Nanobody edits against a Brevundimonas DUF6624 domain-containing protein

Target, the DUF6624 domain-containing protein from Brevundimonas: MVWFLAVSLFFLGGCSAASEPDKVVAPLVHRIEQEQSKLDSLPADADLKTRFASVYVLDQYPRQFMGEILRSELSAEDMAKARGEASAIMAEQDAKNLQIVLEHLPPEGWYLRSRYGVEVATTAFLVVQHSNLETWRRFVPVLEPLVAAGEVDGQSYALMYDRLALAEMRPQRYGSQLACQNGEWVVLNLEAPEAVDNRRHEIGFTESHADYVAGFKSMSC

Starting nanobody, numbered sequentially along the chain: DVQLVESGGGLVQPGGSLRLSCAASGFPFGVNTMGWFRQAPGKEREFIGAINSDDGRIFYAVSVKGRFTISRDNSKNTLYLQMNSLRPEDTAVYYCAARLFFISSRPKYYHYWGQGTLVTVSS

Predicted structure:
């Protein structure tokens, strides 16, 4: 009697279908399809601000959605599956976004915020930042002089530069990259550490590198 | 205009739980990080944790890891703080904050702040 009831309750507890990863990820797919359709329906001569407004949503919403998955009541296994699915969808969309940015690239080689507005320029930067090693290699040299000209945020540029440098097995210049090693935040391979604050100051950092690192040390890893 | 509005504060017994919400709207272009801070009477604002919008990673202060959980609901544009195993030293005004750039534990690098919600942990 008790044995039979326990087995019956276990099988009737198949409510795991309501918590499936596909159902959790479905709103991401829907929102992307909606926004991509809007972008695809734009006339060929639509202005950059209109076009890049949709690209911005397609770049940012998937990243914001990753936080939403953490709110779900999935099992650990289903959570990992949902995050894997969402990451793959985001990566595919990032590639599409990059194609648009490259396709509309201005003749002067970049989306100057003074000429195209902050919305277009920031969107282009985010899309390149979320792209790949080859694209970083192409655009880091283009962006570098634009920091001093006020066309690119220096702190954002420093992240892209340092990621590229470390991916190419070169020391980072601005000390933006740390890794968790044995429960401690460790500054990765840094060029001339005693001069790092001079390099940071040149591109607009007001926070010292020591303060930046101290900010990480209070965070668990 | 940016608005961050915290809610869910109140009086709770030691060992209890409480869930805070931060409703967000009107972010200027490029705001990518949201987080939680707290300020106890006579103390400096203390970092609790934040979510990095670049990859959705969450960072916690050492003092709250394992007890507090940050999550987000994009359909409601709301950040949450689930607080468990509350202690009297968790008594503080809890603030939601946002910034343009990566996560920082430093309050002075956050550009947007809510008005706060009071949490009192007392028997």
């Amino acid at each position: 009697m008790v044995w039979f009831l326990a087995v019956s309750l276990f099988f009737l507890g198949g409510c795991s279908a309501a918590s499936e990863p596909d159902k959790v990820v479905a709103p991401l797919v829907h929102r992307i399809e909606q926004e991509q359709s809007k972008l695809d329906s734009l006339p060929a001569d639509a202005d950059l601000k209109t076009r890049f407004a949709s690209v911005y949503v397609l770049d940012q919403y998937p990243r914001q959605f990753m936080g939403e998955i953490l709110r779900s009541e999935l099992s650990a296994e289903d959570m990992a599956k949902a995050r894997g699915e969402a990451s793959a969808i985001m990566a595919e969309q990032d590639a599409k976004n990059l194609q648009i940015v490259l396709e509309h690239l201005p003749p002067e080689g970049w989306y100057l915020r003074s000429r195209y507005g902050v919305e277009v320029a920031t969107t282009a930067f985010l899309v390149v930042q979320h792209s790949n090693l080859e694209t970083w290699r192409r655009f880091v040299p283009v962006l570098e002089p634009l920091v001093a000209a006020g066309e690119v945020d220096g702190q954002s540029y420093a992240l892209m530069y340092d990621r590229l440098a470390l991916a190419e097995m070169r020391p980072q210049r601005y000390g933006s990259q740390l890794a968790c090693q044995n429960g401690e935040w460790v500054v990765l391979n840094l060029e001339a550490p005693e001069a790092v604050d001079n390099r940071r100051h040149e591109i607009g950092f007001t926070e010292s590198h020591a303060d930046y690192v101290a900010g990480f040390k209070s965070m668990s890893c | 205009d940016v608005q961050l509005v915290e809610s869910g504060g109140g009086l709770v017994q030691p060992g209890g739980s409480l869930r805070l919400s931060c409703a967000a709207s009107g972010f200027p272009f490029g705001v990518n990080t949201m987080g939680w801070f707290r300020q106890a009477p006579g103390k400096e604002r203390e970092f609790i944790g934040a979510i990095n919008s670049d990859d959705g990673r969450i960072f916690y202060a050492v003092s709250v890891k394992g007890r507090f959980t940050i999550s987000r609901d994009n359909s409601k544009n709301t950040l949450y703080l689930q607080m468990n195993s509350l202690r009297p030293e968790d008594t503080a005004v809890y603030y939601c904050a946002a910034r343009l750039f990566f996560i920082s534990s430093r309050p002075k690098y956050y550009h947007y702040w809510g008005q706060g919600t009071l949490v009192t942990v007392s028997s």

All structures and effects on binding here are computed, not measured.

1. What does p.Phe29Ile/p.Gly56Tyr/p.Phe102Ile, one edit in each CDR loop, do to the starting nanobody? Prediction: Binding is expected to be much weaker, so the start remains the reference. There, binder Phe29 rests against target Tyr56, Glu119 and Thr122, binder Gly56 grazes target Arg63 and Met66, and binder Phe102 meets target Leu159. The variant cannot be placed reliably, and no single edit can be blamed.

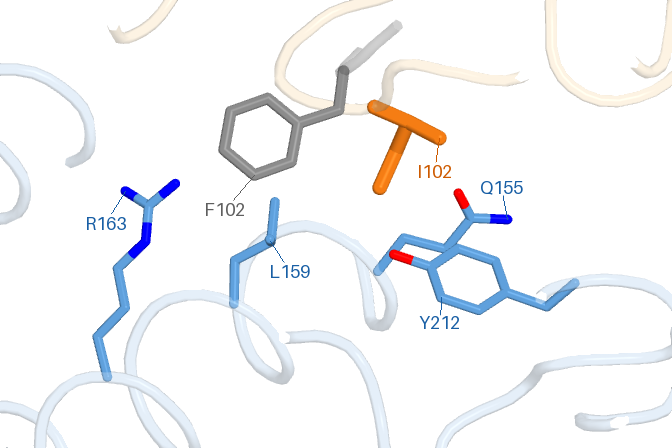
The p.Phe102Ile edit, with the old side chain gray, the new one orange, and target Gln155, Leu159, Arg163 and Tyr212 blue. Dashes in these pictures mark polar contacts in a single prediction; the description keeps to bonds found in a majority of the models.

2. How does p.Phe29Val in CDR1 fare alone? Prediction: The nanobody is far less likely to bind, by the model. No dependable pose emerges. A short, branched valine probably cannot cover the surface that the ring occupies on target Tyr56, Glu119 and Thr122.

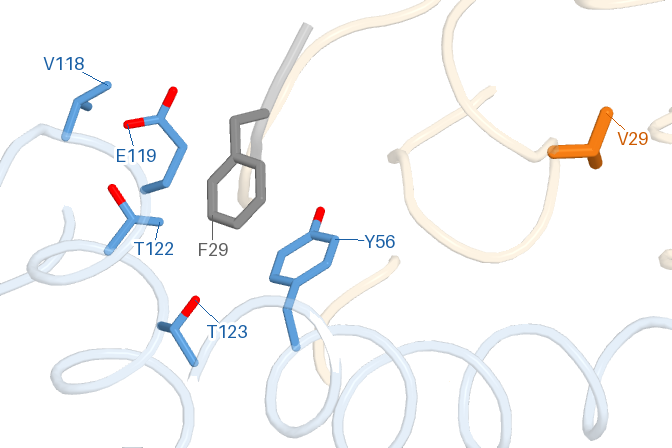
The p.Phe29Val variant laid onto the earlier pose, beside target Tyr56, Glu119 and Thr122.

3. Does removing a CDR3 hydroxyl with p.Tyr109Phe matter? Prediction: The modelled interaction gets weaker. Binder Tyr109 lies against target Glu207, and its polar tip may suit that acidic neighbour, although the variant's pose is too uncertain to confirm this.

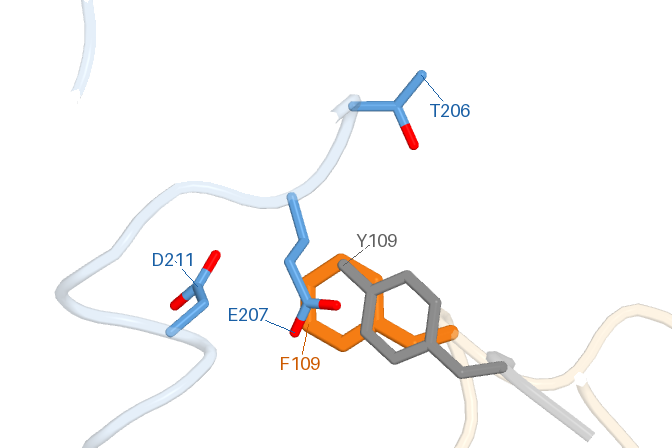
The p.Tyr109Phe edit near target Thr206, Glu207 and Asp211.

4. What follows from p.Val31Ser/p.Arg106Asn/p.Tyr109Glu, in CDR1 and CDR3? Prediction: The predicted effect is strongly negative, with no reliable pose. In the reference, binder Val31 has no lasting target contact, while binder Arg106 forms a salt bridge with target Asp211. The new Glu109 could repel target Glu207, but this round does not separate the edits.

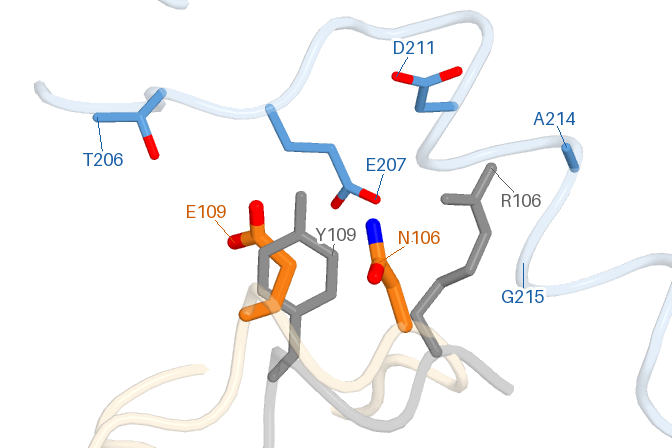
The p.Arg106Asn/p.Tyr109Glu edits near target Glu207, Asp211 and Gly215.

5. What happens when p.Leu100Phe enlarges a CDR3 side chain? Prediction: Predicted binding is weaker. Binder Leu100 makes no persistent contact with the target and the variant has no trustworthy pose, so contacts do not explain the result.

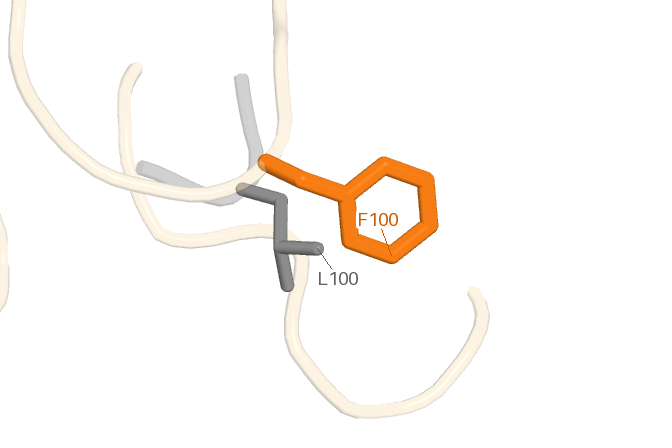
The p.Leu100Phe edit, with no target residue close enough to draw.

6. How does p.Ile51His/p.Phe102Asp/p.Ser105Tyr, in CDR2 and CDR3, compare with the reference? Prediction: The modelled interaction gets much weaker, and no clear pose is found. Binder Ile51 has no steady target partner, but binder Ser105 hydrogen-bonds to target Ser218 and the Gly215 backbone. Tyrosine may crowd that spot, and binder Asp102 would put a charge beside hydrophobic target Leu159. Either could contribute.

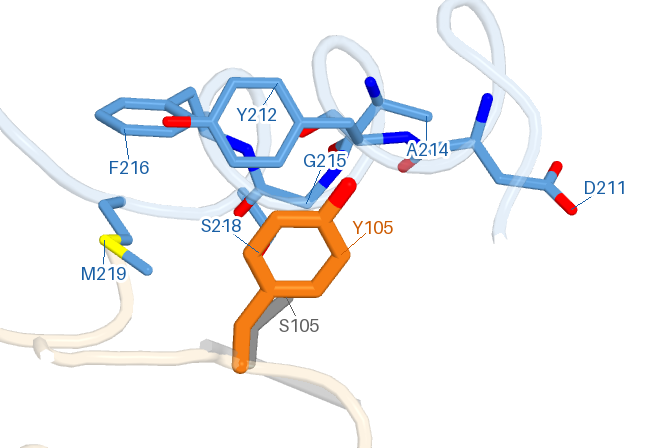
The p.Ser105Tyr edit laid onto the earlier pose, near target Gly215, Ser218 and Met219.

7. What does p.Arg106Asn in CDR3 do by itself? Prediction: Predicted binding is stronger, and this variant becomes the reference. The salt bridge to target Asp211 disappears, with asparagine only brushing that residue. Binder Ser53 gains a backbone hydrogen bond to target Gln60, while binder Asp54 loses one to target Arg63. These exchanges do not clearly explain the gain, but the result suggests that round 4 suffers from its other edits.

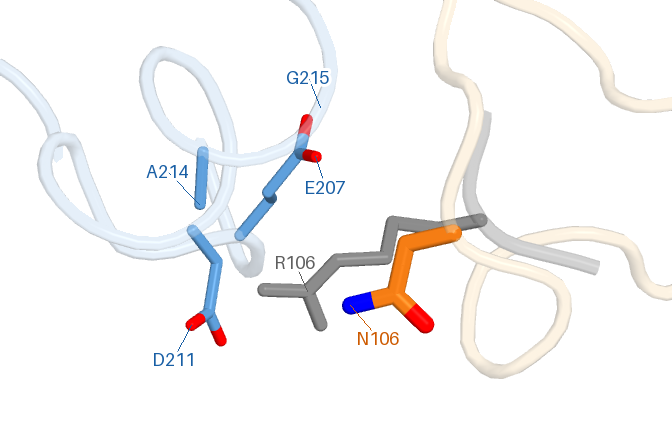
The p.Arg106Asn edit near target Glu207, Asp211 and Ala214.

8. With Asn106 in place, what comes of p.Asn52Asp/p.Phe102Tyr/p.Ser105Ala in CDR2 and CDR3? Prediction: Predicted binding is about the same, and the reference stays. Binder Tyr102 keeps the contact with target Leu159 and adds hydrogen bonds to target Gln129 and Ser156. Binder Ala105 still sits against target Gly215 but lacks serine's hydrogen bonds. Binder position 52 has no stable target contact in either form. Gains and losses may cancel.

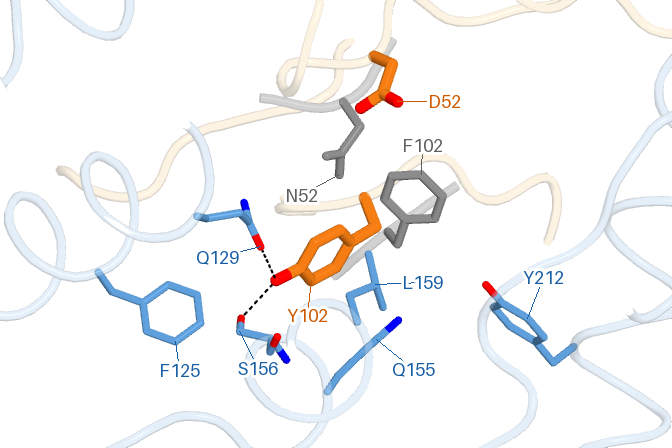
The p.Asn52Asp/p.Phe102Tyr edits with target Gln129, Ser156 and Leu159.

9. What comes of p.Leu100Ala/p.Phe102Tyr/p.Ser105Ala, all in CDR3? Prediction: The nanobody is far more likely to bind, by the model, and all three edits join the reference. Binder Tyr102 again hydrogen-bonds to target Gln129 and Ser156, and binder Ala105 rests on target Gly215. Elsewhere, binder Asn32 gains a hydrogen bond to target Gln60. The difference from round 8 lies in shrinking Leu100, keeping Asn52, or both. Neither binder position steadily touches the target, so the influence is probably indirect, perhaps through loop shape.

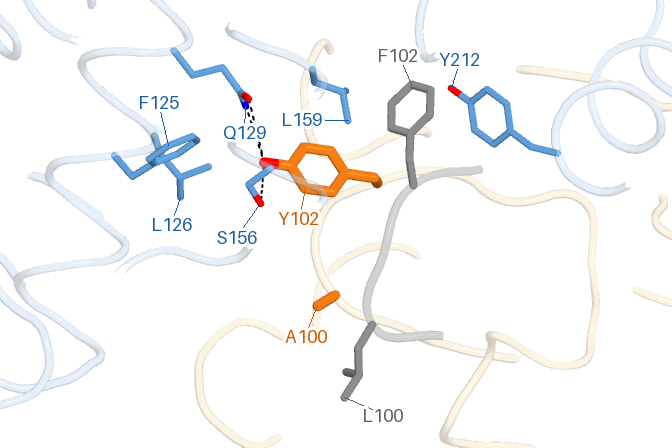
The p.Leu100Ala/p.Phe102Tyr edits with target Leu126, Gln129, Ser156 and Leu159.

10. How does the new reference respond to p.Phe29Leu in CDR1? Prediction: The predicted effect is negative. Leucine still meets target Tyr56 and Glu119 but trades Thr122 for Val118, and binder Asp54 loses hydrogen bonds to target Gln129 and His130. Together with round 2, this suggests that the site favors a broad aromatic ring over a smaller aliphatic group.

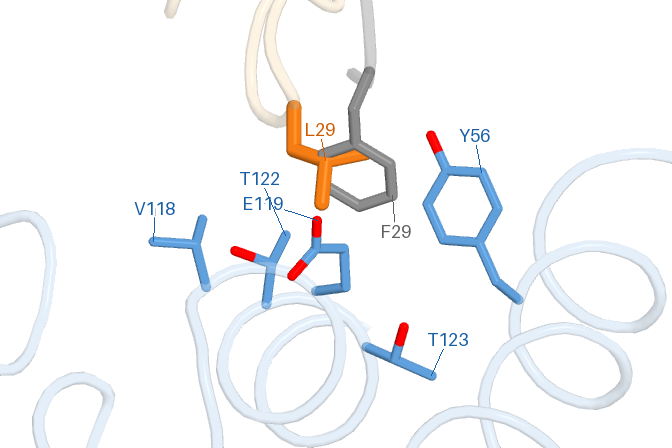
The p.Phe29Leu edit among target Tyr56, Val118, Glu119 and Thr122.

11. What is the effect of p.Asn32Phe/p.Asp54Leu/p.Phe101Val, spread over the three CDRs? Prediction: Predicted binding is much weaker, and the variant cannot be positioned with confidence. In the reference, binder Asp54 hydrogen-bonds to target Gln129 and His130 and pairs with the charge of target Arg163, while binder Asn32 bonds to target Gln60. Nonpolar side chains cannot supply these links. Valine also offers less surface than binder Phe101 to target Thr122 and Leu126. Each edit's share is unknown.

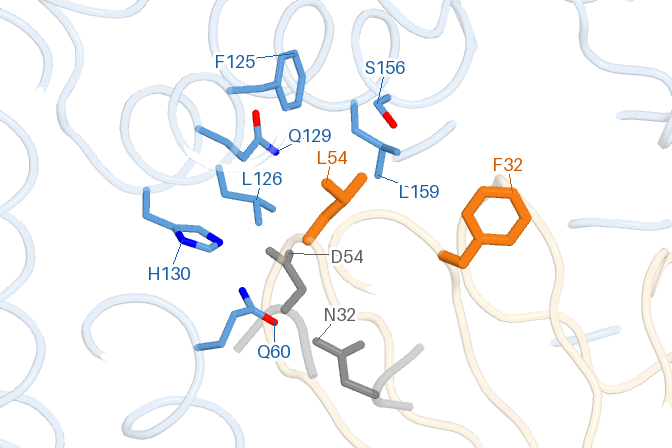
The p.Asn32Phe/p.Asp54Leu edits near target Gln60, Gln129 and His130.

12. Where does p.Phe29Asn/p.Asp55Glu/p.Tyr102Ile, again one edit per CDR, leave the design? Prediction: It is less likely to bind, by the model. The pose shifts, and binder Glu55 reaches target Leu159 and forms a salt bridge with Arg163, whereas the shorter aspartate only skims target Arg63. However, binder Asn29 loses target Tyr56 and Thr122, and binder Ile102 gives up tyrosine's hydrogen bonds while settling against target Gln155, Leu159, Phe205 and Tyr212. The losses seem to outweigh the new contacts.

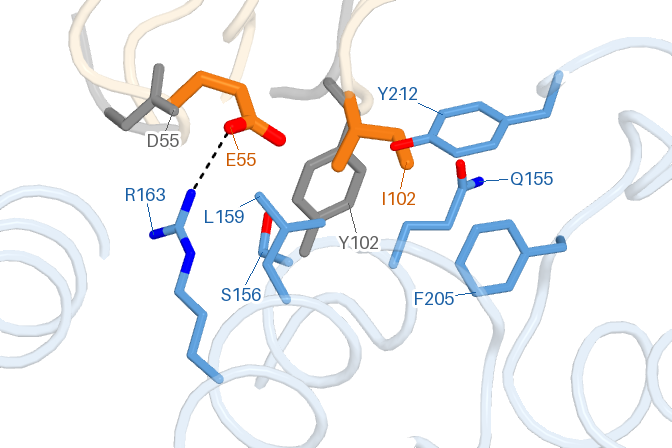
The p.Asp55Glu/p.Tyr102Ile edits, with the old binder laid onto the new pose, near target Leu159, Arg163 and Tyr212.

13. What happens when p.Ile58Glu adds a charge to CDR2? Prediction: The modelled interaction gets far weaker. Hydrophobic contact with target Leu70 gives way to a salt bridge with target Arg71. The pose moves, and binder Ser71 also loses touch with target Leu70. The charge pair apparently cannot repay the lost packing.

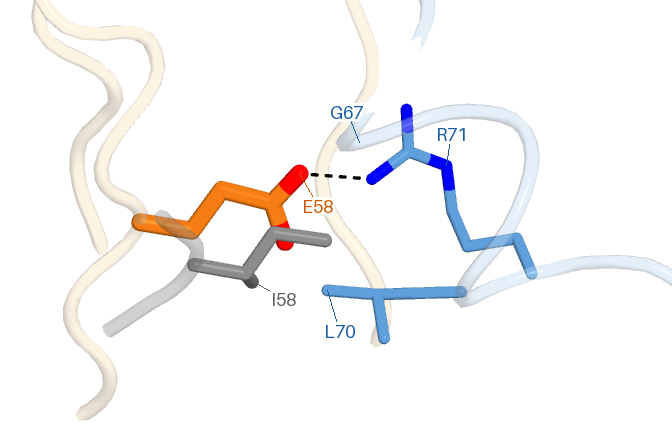
The p.Ile58Glu edit beside target Gly67, Leu70 and Arg71.

14. How does p.Gly30Ile/p.Asp55Glu/p.Tyr109Arg, across all three CDRs, turn out? Prediction: The predicted effect is strongly negative, leaving no credible pose. Binder Gly30 and Asp55 only lightly touch target Tyr56 and Arg63, respectively, and binder Tyr109 leans on target Glu207. Arginine might seem a match for that acid, but losing the ring or the flexible glycine could cost more. The cause is unresolved.

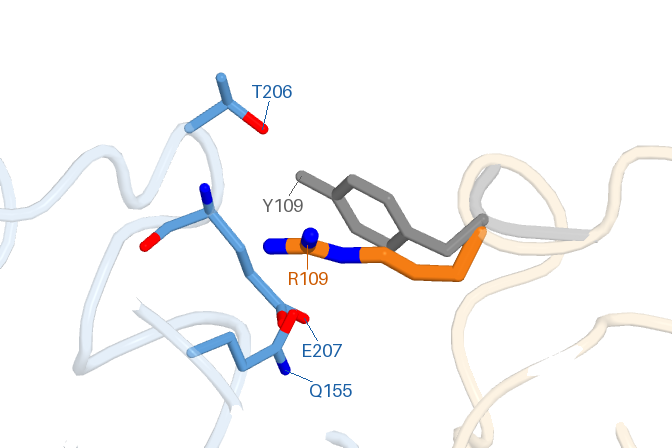
The p.Tyr109Arg edit laid onto the earlier pose, near target Gln155, Thr206 and Glu207.

15. What does p.Tyr102Gly in CDR3 do? Prediction: Predicted binding is far weaker. Glycine keeps none of tyrosine's contacts with target Gln129, Ser156 and Leu159, and binder Asn32 and Asp54 lose hydrogen bonds to target Gln60 and Gln129, respectively. The side chain appears both to grip the target and to steady neighbouring loops.

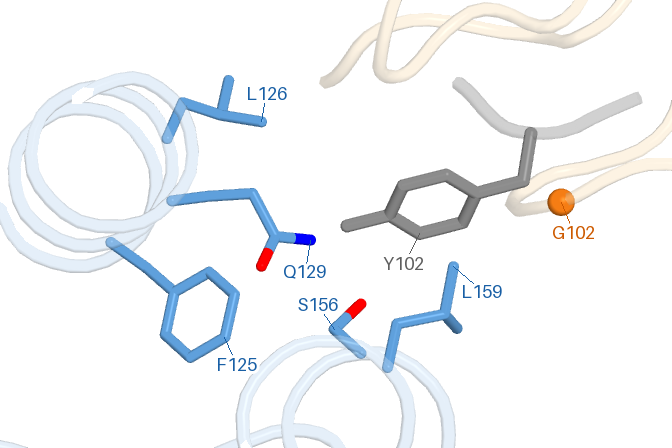
The p.Tyr102Gly edit near target Gln129, Ser156 and Leu159.

The best design is the round 9 reference, carrying p.Leu100Ala/p.Phe102Tyr/p.Ser105Ala/p.Arg106Asn. Its predicted binding is much stronger than the start's, and its interface is modelled with confidence.

Final sequence: DVQLVESGGGLVQPGGSLRLSCAASGFPFGVNTMGWFRQAPGKEREFIGAINSDDGRIFYAVSVKGRFTISRDNSKNTLYLQMNSLRPEDTAVYYCAARAFYISANPKYYHYWGQGTLVTVSS

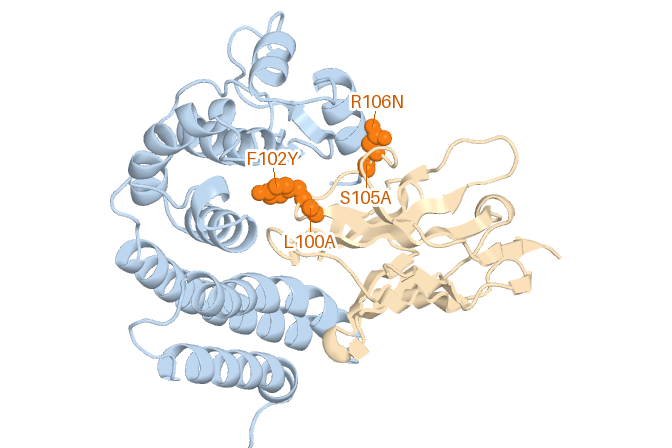
The whole final complex, with the target pale blue, the binder pale orange and side chains that differ from the start as orange spheres.

For this target, the predictions favor phenylalanine at binder position 29 against target Tyr56, Glu119 and Thr122, hydrophobic Ile58 against target Leu70, and Tyr109 beside target Glu207. At binder position 102 they favor an aromatic ring on target Leu159, with tyrosine also reaching target Gln129 and Ser156. They prefer asparagine to arginine at 106, while alanines at 100 and 105 have support only in combination.

Polar binder Asn32 and Asp54 and aromatic Phe101 look worth keeping, though they are edited only together. Untested binder contacts also carry the modelled interface, including Phe47 and Phe59 on target Met219 and the backbones of Tyr60 and Val62 on target Ser220 and Ser218. The predictions disfavor shrinking the aromatic anchors, placing phenylalanine at binder position 100, and trading hydrophobic packing for a salt bridge.